Mutating a minibinder against a DUF402 domain protein

The target was a DUF402 domain-containing protein from Mycobacteriales.

Target sequence: MTNTDNKGFVRPVLEYRATEYGLYMSRTADHPRFSHLETWLLPSLGLRANIFHFTAGHRVRQRLYLDVGRFHGPDDHGRWHALDWYLDLIDVPGTPLELIDVDELFDAHAAGLVSTAEATDAVAIAVRALTGAAITGGIQTWLDSQAGEPLTWLDRP

Starting binder sequence: DRQALIRRLLELSQEFKKIVRAEFMPPDDGGLGPFEEIGKVIIDTPEALIYRLRFRRPATGEIVTAELILSADGEARTRETRN

Structure prediction before any mutation:
């Protein structure tokens, strides 16, 4: 299995695990500042949860970066599909979960990249995640509860 | 078509912004404190569309500007500058 990065290069997947609830994937990056990316695609939630791993000279401890969108798979060829709907949620230690880039959703709608129905779904997804994190005490706790088991990140001590 | 360039910029910026934010917004163990995002703008000139994020480190006043630049011919590049 491969993944295409933002430069169009096809990257080998370091690890891949499909479950009933979603797809775990990790891949390398050809980037001066980060070495690899871990991702959970969570189709029923409309979320993709990411952990960026930076090179040894960077001490970055961002917990999670979440994309709101439409995710589904596998198709008849075993492929998973992702459509990013611009809204993101950032889990930074010491701060509440934040919804960002509302302006970009509106810009994308004005540019014809998302329909009104898609924009509506994106907002509903974001609100569910914010509410869930608030009720359970954290976005990771809420994601685990929705999956029915703890989400596993392979790059843990 | 300018609208097509705008659509392409919005698509390309989705990964760009995540990488840059993941680098600058978390706490820094080095004792200088984290950056805070202070601005986001799309700049539209005849030569290029520019997606710009700006970050400021409150403890020092340092500014970092990160840009994704999409030229009118469709070529994309990135640029990062410090105050």
């Amino acid at each position: 299995m491969t993944n295409t990065d933002n430069k169009g290069f096809v990257r080998p997947v370091l690890e891949y695990r499909a479950t009933e609830y979603g797809l775990y994937m990790s891949r390398t990056a050809d980037h001066p500042r980060f070495s690899h990316l871990e991702t959970w695609l969570l189709p029923s939630l409309g979320l993709r949860a990411n952990i960026f791993h930076f090179t040894a000279g960077h001490r970055v401890r961002q917990r999670l970066y979440l994309d709101v969108g439409r995710f589904h798979g596998p198709d008849d060829h075993g492929r998973w599909h992702a459509l990013d709907w611009y809204l993101d949620l950032i889990d930074v230690p010491g701060t509440p979960l934040e919804l960002i880039d509302v302006d970009e959703l509106f810009d994308a709608h004005a540019a014809g990249l998302v329909s009104t129905a898609e924009a509506t779904d994106a907002v509903a997804i974001a609100v569910r995640a914010l509410t869930g994190a608030a009720i359970t005490g954290g976005i990771q706790t809420w994601l685990d509860s929705q999956a029915g088991e703890p989400l596993t990140w392979l790059d843990r001590p | 078509d300018r609208q097509a360039l705008i659509r392409r910029l919005l698509e390309l910026s989705q990964e760009f912004k995540k990488i840059v934010r993941a680098e600058f917004m978390p706490p820094d163990d080095g004792g200088l404190g984290p950056f805070e995002e202070i601005g986001k703008v799309i700049i539209d000139t005849p030569e290029a569309l520019i997606y710009r994020l700006r970050f400021r480190r409150p403890a020092t006043g340092e500014i970092v500007t990160a840009e994704l630049i999409l030229s009118a011919d469709g070529e994309a590049r990135t640029r990062e500058t410090r105050n």

All structures and binding effects here are computed estimates, and it would take experiments to confirm them.

We begin with mutant Glu23→Trp, in which predicted target binding was preserved. Glu23, on the binder's first helix, had formed a salt bridge with target Arg33 and rested against target Phe54. Tryptophan gave up the salt bridge but lay against both residues, so packing may have made up for the lost charge. The starting design remained the running best.

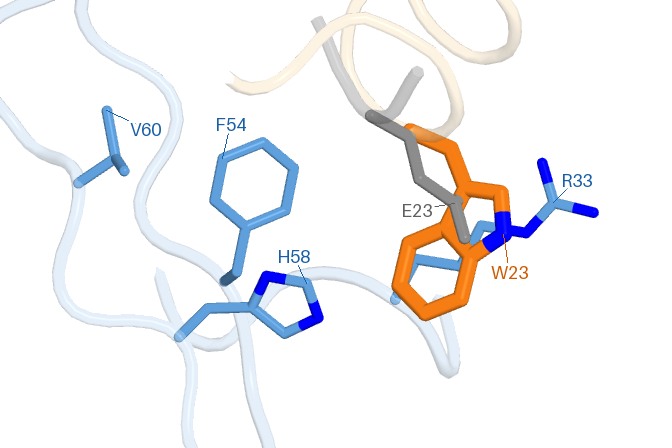
Glu23→Trp beside target Arg33 and Phe54, with the old side chain in gray, the new one in orange and the target's residues in blue. In every panel, a dashed line is a polar contact in that particular model; only those that persist from model to model count as bonds in the text.

With Arg21→Ala in place, the target was predicted to be engaged far worse than by the running best. From the same helix, Arg21 had hydrogen-bonded to target Tyr65, packed against that ring and Ile100, and paired with Asp101. Alanine has neither the reach nor the charge for this, and the mutant could not be placed reliably on the target.

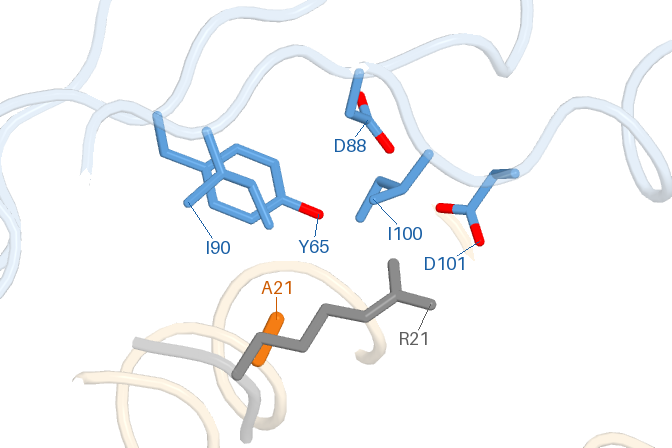
Arg21→Ala with target Tyr65, Ile100 and Asp101.

Relative to the running best, Ile19→Val made an equivalent binder in the predictions. Isoleucine had touched target Phe34, whereas the shorter valine touched Asn6, and binder Glu23 picked up hydrogen bonds to target His31 and the Arg33 backbone. Isoleucine's contact seemed easy to replace, and it stayed.

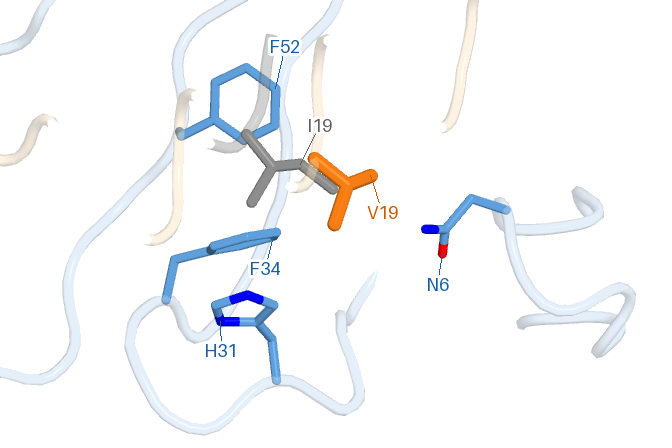
Ile19→Val with target Asn6, His31 and Phe34.

If I had to sum up the prediction for Arg21→Glu, it'd be "much worse". Again no dependable bound structure emerged. Glutamate would bring a negative charge to where arginine had paired with target Asp101, but since alanine had also fared badly, losing arginine's contacts was probably damaging enough.

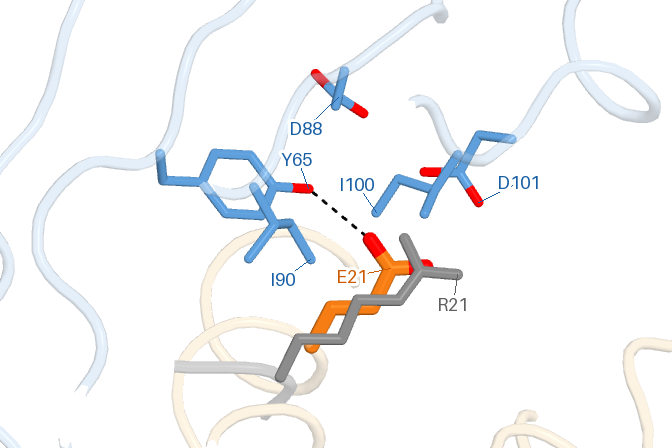
Arg21→Glu with target Tyr65, Asp88 and Asp101.

It was through Arg7→Thr/Leu10→Phe/Lys18→Glu that the first helix was modified next, and predicted affinity fell. Thr7 kept contact with target Leu113 but lost Ala111, while Phe10 added Tyr86 to leucine's partners, Asp107 and Leu113. Lys18 had formed salt bridges with target Asp67 and Asp84, whereas glutamate faced those acids and Asp88 with a like charge. I suspect that repulsion, though the mutations were not tested apart.

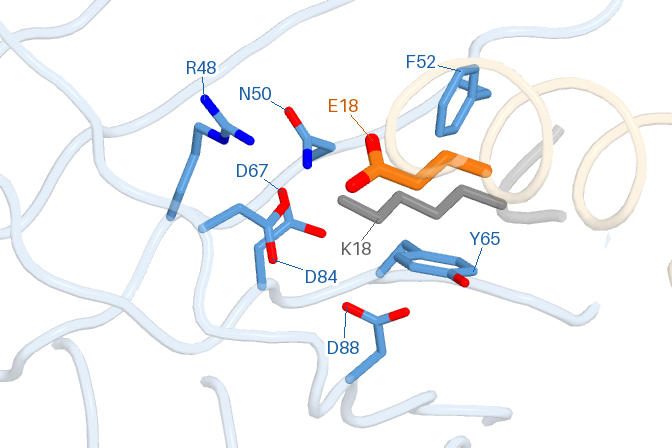
Lys18→Glu with target Tyr65, Asp67, Asp84 and Asp88.

In mutant Ile19→Phe, predicted target binding was enhanced. Where isoleucine had reached only target Phe34, the ring settled among His31, Phe34, Leu37 and Phe52. It probably filled a largely aromatic patch that isoleucine and valine were too small to cover. Binder Ala22 also met target Phe34, and binder Gln14 gained a hydrogen bond to the backbone of target Tyr86. This became the running best.

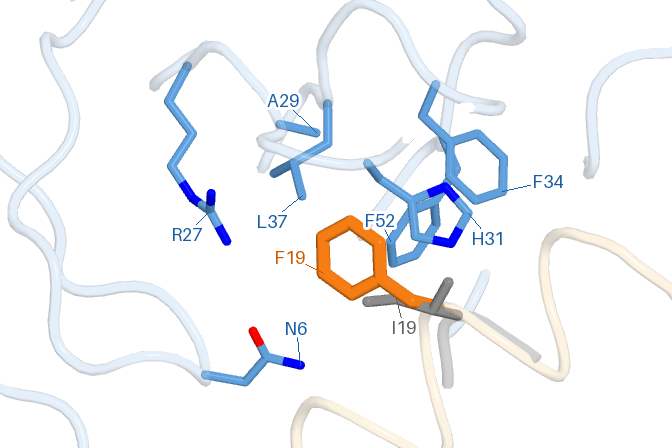
Ile19→Phe with target His31, Phe34, Leu37 and Phe52.

With Phe19→Leu/Glu23→Asp/Asp29→Glu in place, the modelled binder engaged the target worse than the running best did. Leu19 kept target Phe34 and Phe52 and added Phe9, but lost His31 and Leu37. Asp23 held the salt bridge to target Arg33 while losing Phe34. In the loop after the helix, Glu29 reached target Val60 and hydrogen-bonded to the backbone of Arg59, which aspartate had only grazed. Poorer packing around the aromatic patch may have outweighed that gain.

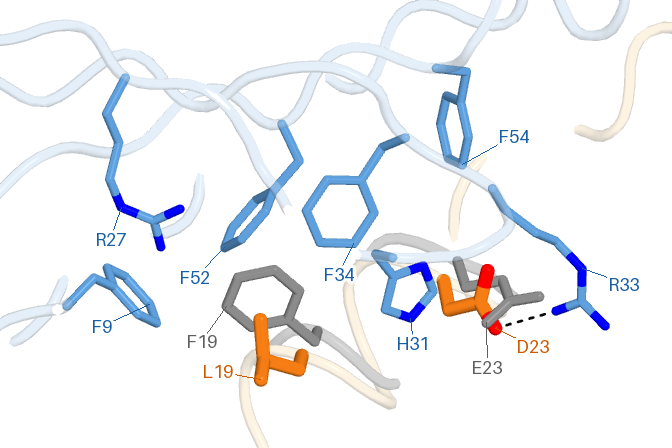
Phe19→Leu and Glu23→Asp with target Phe9, His31, Arg33, Phe34 and Phe52.

Relative to the running best, Pro27→Met left predicted binding about equal. Neither side chain made lasting contact with the target from this loop position, although neighbouring binder Asp28 gained a salt bridge with target Arg59. The mutation was not kept.

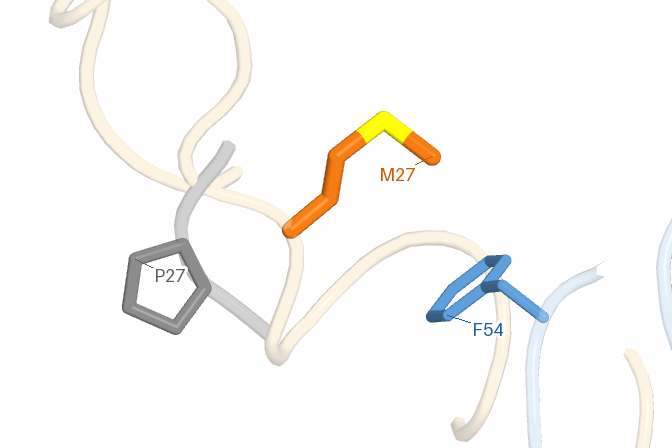
Pro27→Met with target Phe54.

My one word for Lys18→Ser/Met25→Val/Asp28→Leu, going by the prediction, would be "worse". Ser18 still touched target Tyr65 but had no salt bridge to Asp67. Met25, near the end of the helix, had rested on target Ile90, whereas valine only brushed Val92. Leu28 found target Val60, where aspartate had had no regular partner. Either shortened side chain could have been responsible, and binder Gln14 also lost its hydrogen bond.

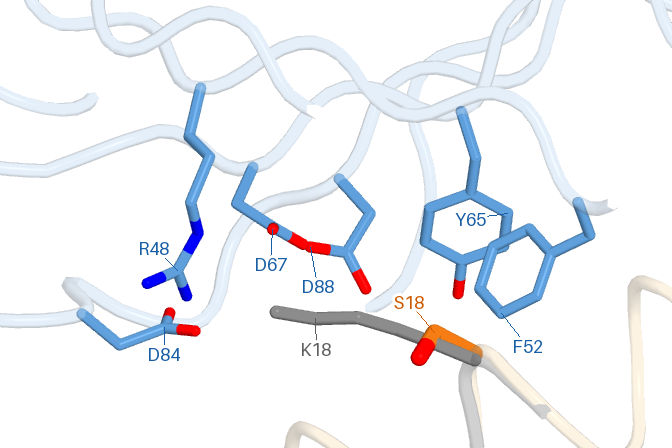
Lys18→Ser with target Tyr65, Asp67 and Asp84.

The binder was then modified through Gln14→Met/Glu15→Thr/Lys18→Met, and its computed affinity fell. Met14 still lay against target Asp84 and Tyr86 but lacked the hydrogen bond to the Tyr86 backbone. Thr15 lost glutamate's salt bridge with target Arg27. Met18 packed against target Asn50, Phe52 and Tyr65 but could not pair with Asp67. Taken together, the nonpolar contacts apparently did not replace the polar ones.

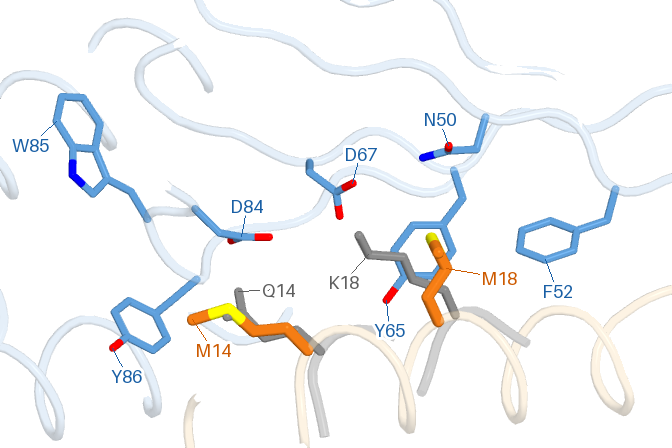
Lys18→Met and Gln14→Met with target Asn50, Phe52, Tyr65, Asp67, Asp84 and Tyr86.

In mutant Asp28→Glu, target binding was predicted to be preserved. Neither acid had a persistent partner on the target, so lengthening this loop side chain seemed to matter little. Aspartate stayed.

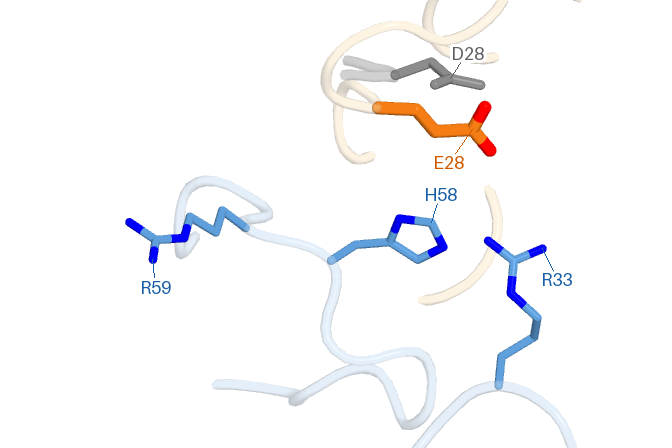
Asp28→Glu with target Arg33, His58 and Arg59.

With Lys17→Arg in place, the target was expected to be engaged far worse than by the running best. Lys17, midway along the helix, had hydrogen-bonded to the backbone of target Tyr86 and formed salt bridges with Asp88, Asp101 and Glu104. Arginine kept all of these, though binder Gln14 lost its own bond to Tyr86. The contacts hardly explain so large a drop; perhaps the broad guanidinium group fitted less well than lysine's compact tip.

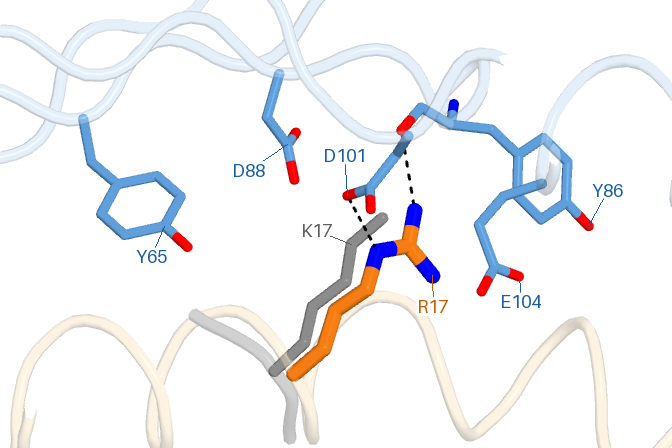
Lys17→Arg with target Tyr86, Asp88, Asp101 and Glu104.

Relative to the running best, Phe16→Glu made a far poorer binder in the calculation. Neither residue maintained contact with the target, yet the binder shifted, and its Ala22 and Glu23 came away from target Phe34. Phe16 may have supported the binder's own fold, holding the helix in position in a way a charged residue could not.

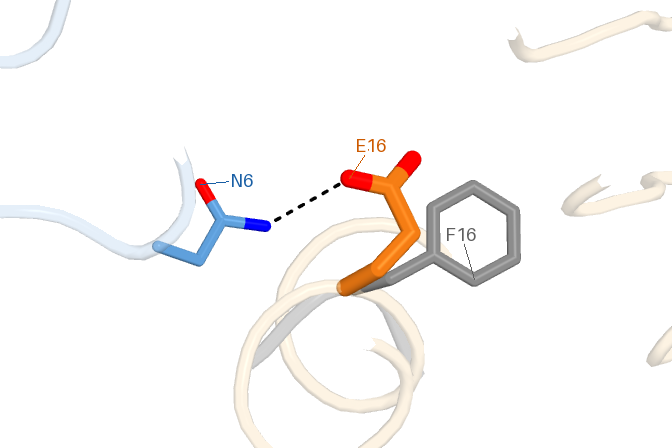
Phe16→Glu with target Asn6.

If I had to sum up Gln14→Tyr, the computed verdict would be "much worse". Glutamine had fitted against target Asp84 and Tyr86 and hydrogen-bonded to the latter's backbone. Tyrosine kept only Asp84, and binder Leu10 and Glu11 lost contact with target Leu113. The ring was probably too bulky for a site suited to a slim polar chain.

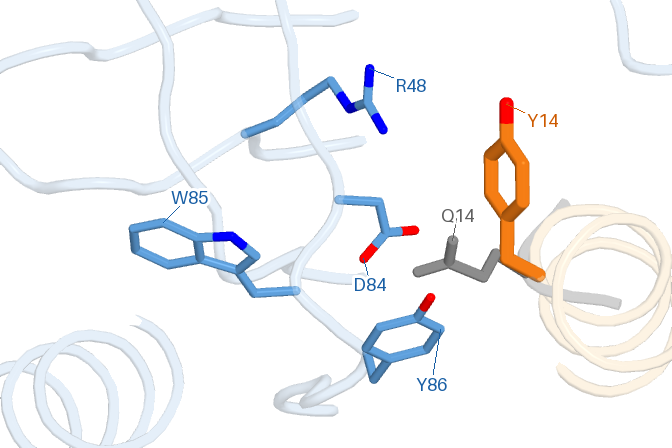
Gln14→Tyr with target Asp84 and Tyr86.

It was through Lys18→Tyr that the binder changed next, and predicted affinity fell steeply. Tyrosine hydrogen-bonded to target Asn50 and packed against Phe52 and Tyr65, but the salt bridge to Asp67 was gone, the binder moved, and its Gln14 lost the bond to target Tyr86. Like the glutamate, serine and methionine mutants, this suggested a need for positive charge at position 18, despite the nearby target Arg48.

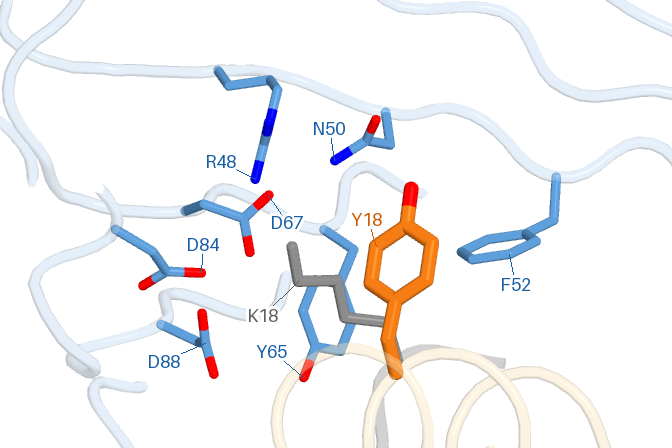
Lys18→Tyr with target Arg48, Asn50, Phe52, Tyr65 and Asp67.

In mutant Glu11→Gln, modelled target binding was enhanced. Both side chains lay against target Leu113 from the early part of the helix, and farther along, binder Glu23 gained a hydrogen bond to target His31. The contacts offer little explanation, though a neutral amide might sit more comfortably beside a leucine on this acid-rich target. Gln11 joined Phe19 in the running best.

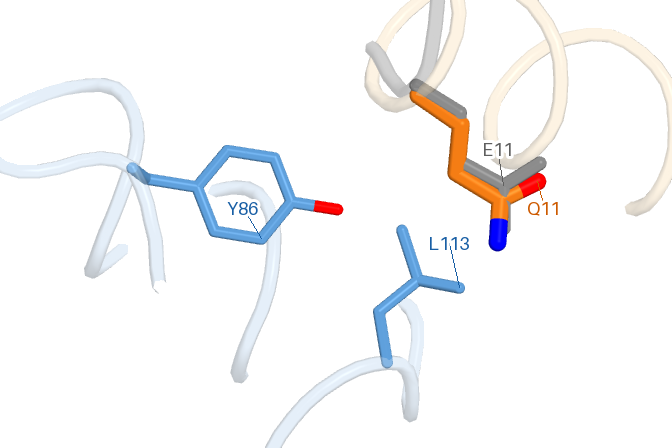
Glu11→Gln with target Tyr86 and Leu113.

With Ser13→Lys/Pro26→Phe/Pro27→Met in place, the target was predicted to be engaged better than by the running best. Ser13 had scarcely reached target Glu104, but lysine formed a salt bridge with it. At the end of the helix, Pro26 had touched target Phe54 and Val60, whereas phenylalanine spread across Phe54, Arg63, Tyr65 and Ile90. Met27 now lay against target Arg33, Phe54 and His58.

Elsewhere, binder Gln14 moved its hydrogen bond to target Asp84, and binder Arg21 and Asp29 gained salt bridges to target Asp88 and Arg33, respectively. Pro27→Met alone had been neutral on an earlier design, so its new contacts may have depended on replacing Pro26. The credit could not be divided, and all three mutations were carried forward.

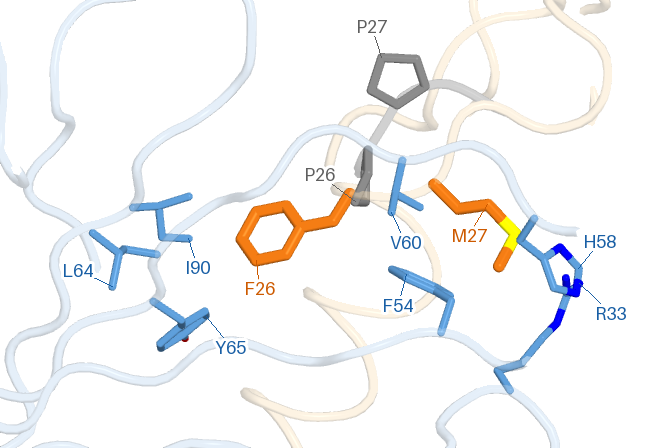
Pro26→Phe and Pro27→Met with target Arg33, Phe54, His58, Val60, Tyr65 and Ile90.

Relative to the running best, Lys18→Arg/Glu23→Asp/Phe26→Asp made an equivalent binder by prediction. Arg18 kept the salt bridge to target Asp67 and added Asp84 and Asp88. Asp23 still paired with target Arg33 but lost the hydrogen bond to His31. Asp26 gave up target Tyr65 and Ile90 for a salt bridge with Arg63 and a backbone hydrogen bond with Val60. Gains and losses may have cancelled, and the running best stood.

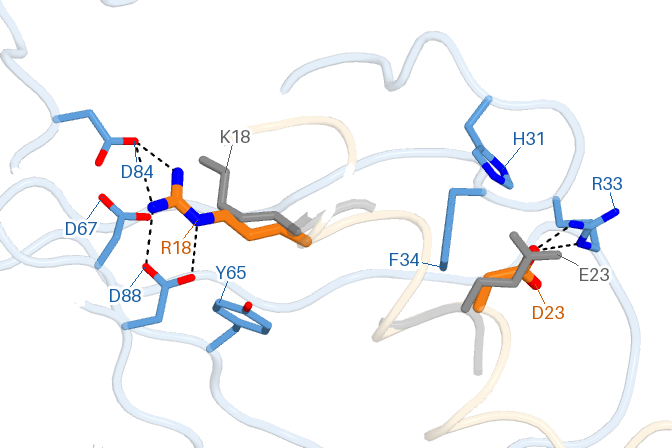
Lys18→Arg and Glu23→Asp with target His31, Arg33, Asp67, Asp84 and Asp88.

The best design overall therefore carried Glu11→Gln/Ser13→Lys/Ile19→Phe/Pro26→Phe/Pro27→Met. It was predicted to bind far better than the starting design, with a confidently modelled interface.

Final binder sequence: DRQALIRRLLQLKQEFKKFVRAEFMFMDDGGLGPFEEIGKVIIDTPEALIYRLRFRRPATGEIVTAELILSADGEARTRETRN

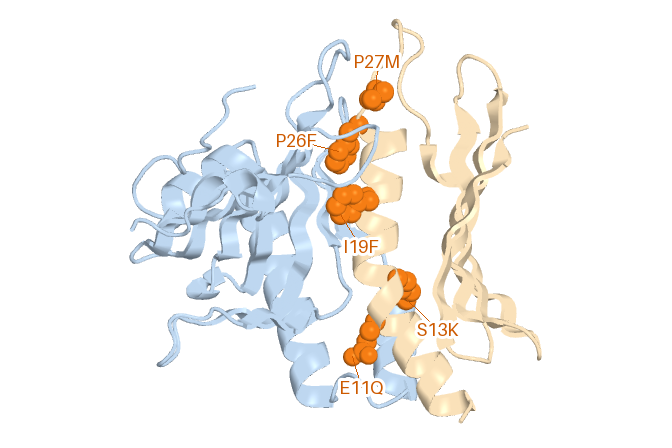
The final complex, with the target in pale blue, the binder in pale orange and the side chains that differ from the start as orange spheres.

So what does this target want? The predictions favor a helix that presents positive charges to the target's Asp67, Asp88, Asp101 and Glu104. On the binder, that means arginine at 21, lysine specifically at 17, and lysine or possibly arginine at 18, with Lys13 a plausible addition. Binder Lys40 and Tyr51 also reached target Glu104 from the strands, but were never varied.

Around those charges, the predictions favor phenylalanine at binder position 19 against target Phe34 and Phe52, a slim polar glutamine at 14, and neutral glutamine at 11 beside target Leu113. Phe26 and Met27 suited the surface around target Phe54 as part of a combination, although aspartate at 26 was tolerated alongside other changes. Binder positions 23 and 28 appeared forgiving. The changes to avoid, on these predictions, are removing the positive charge at 18 or 21, putting tyrosine at 14, and placing an acid at 16, which mattered even without a steady contact to the target.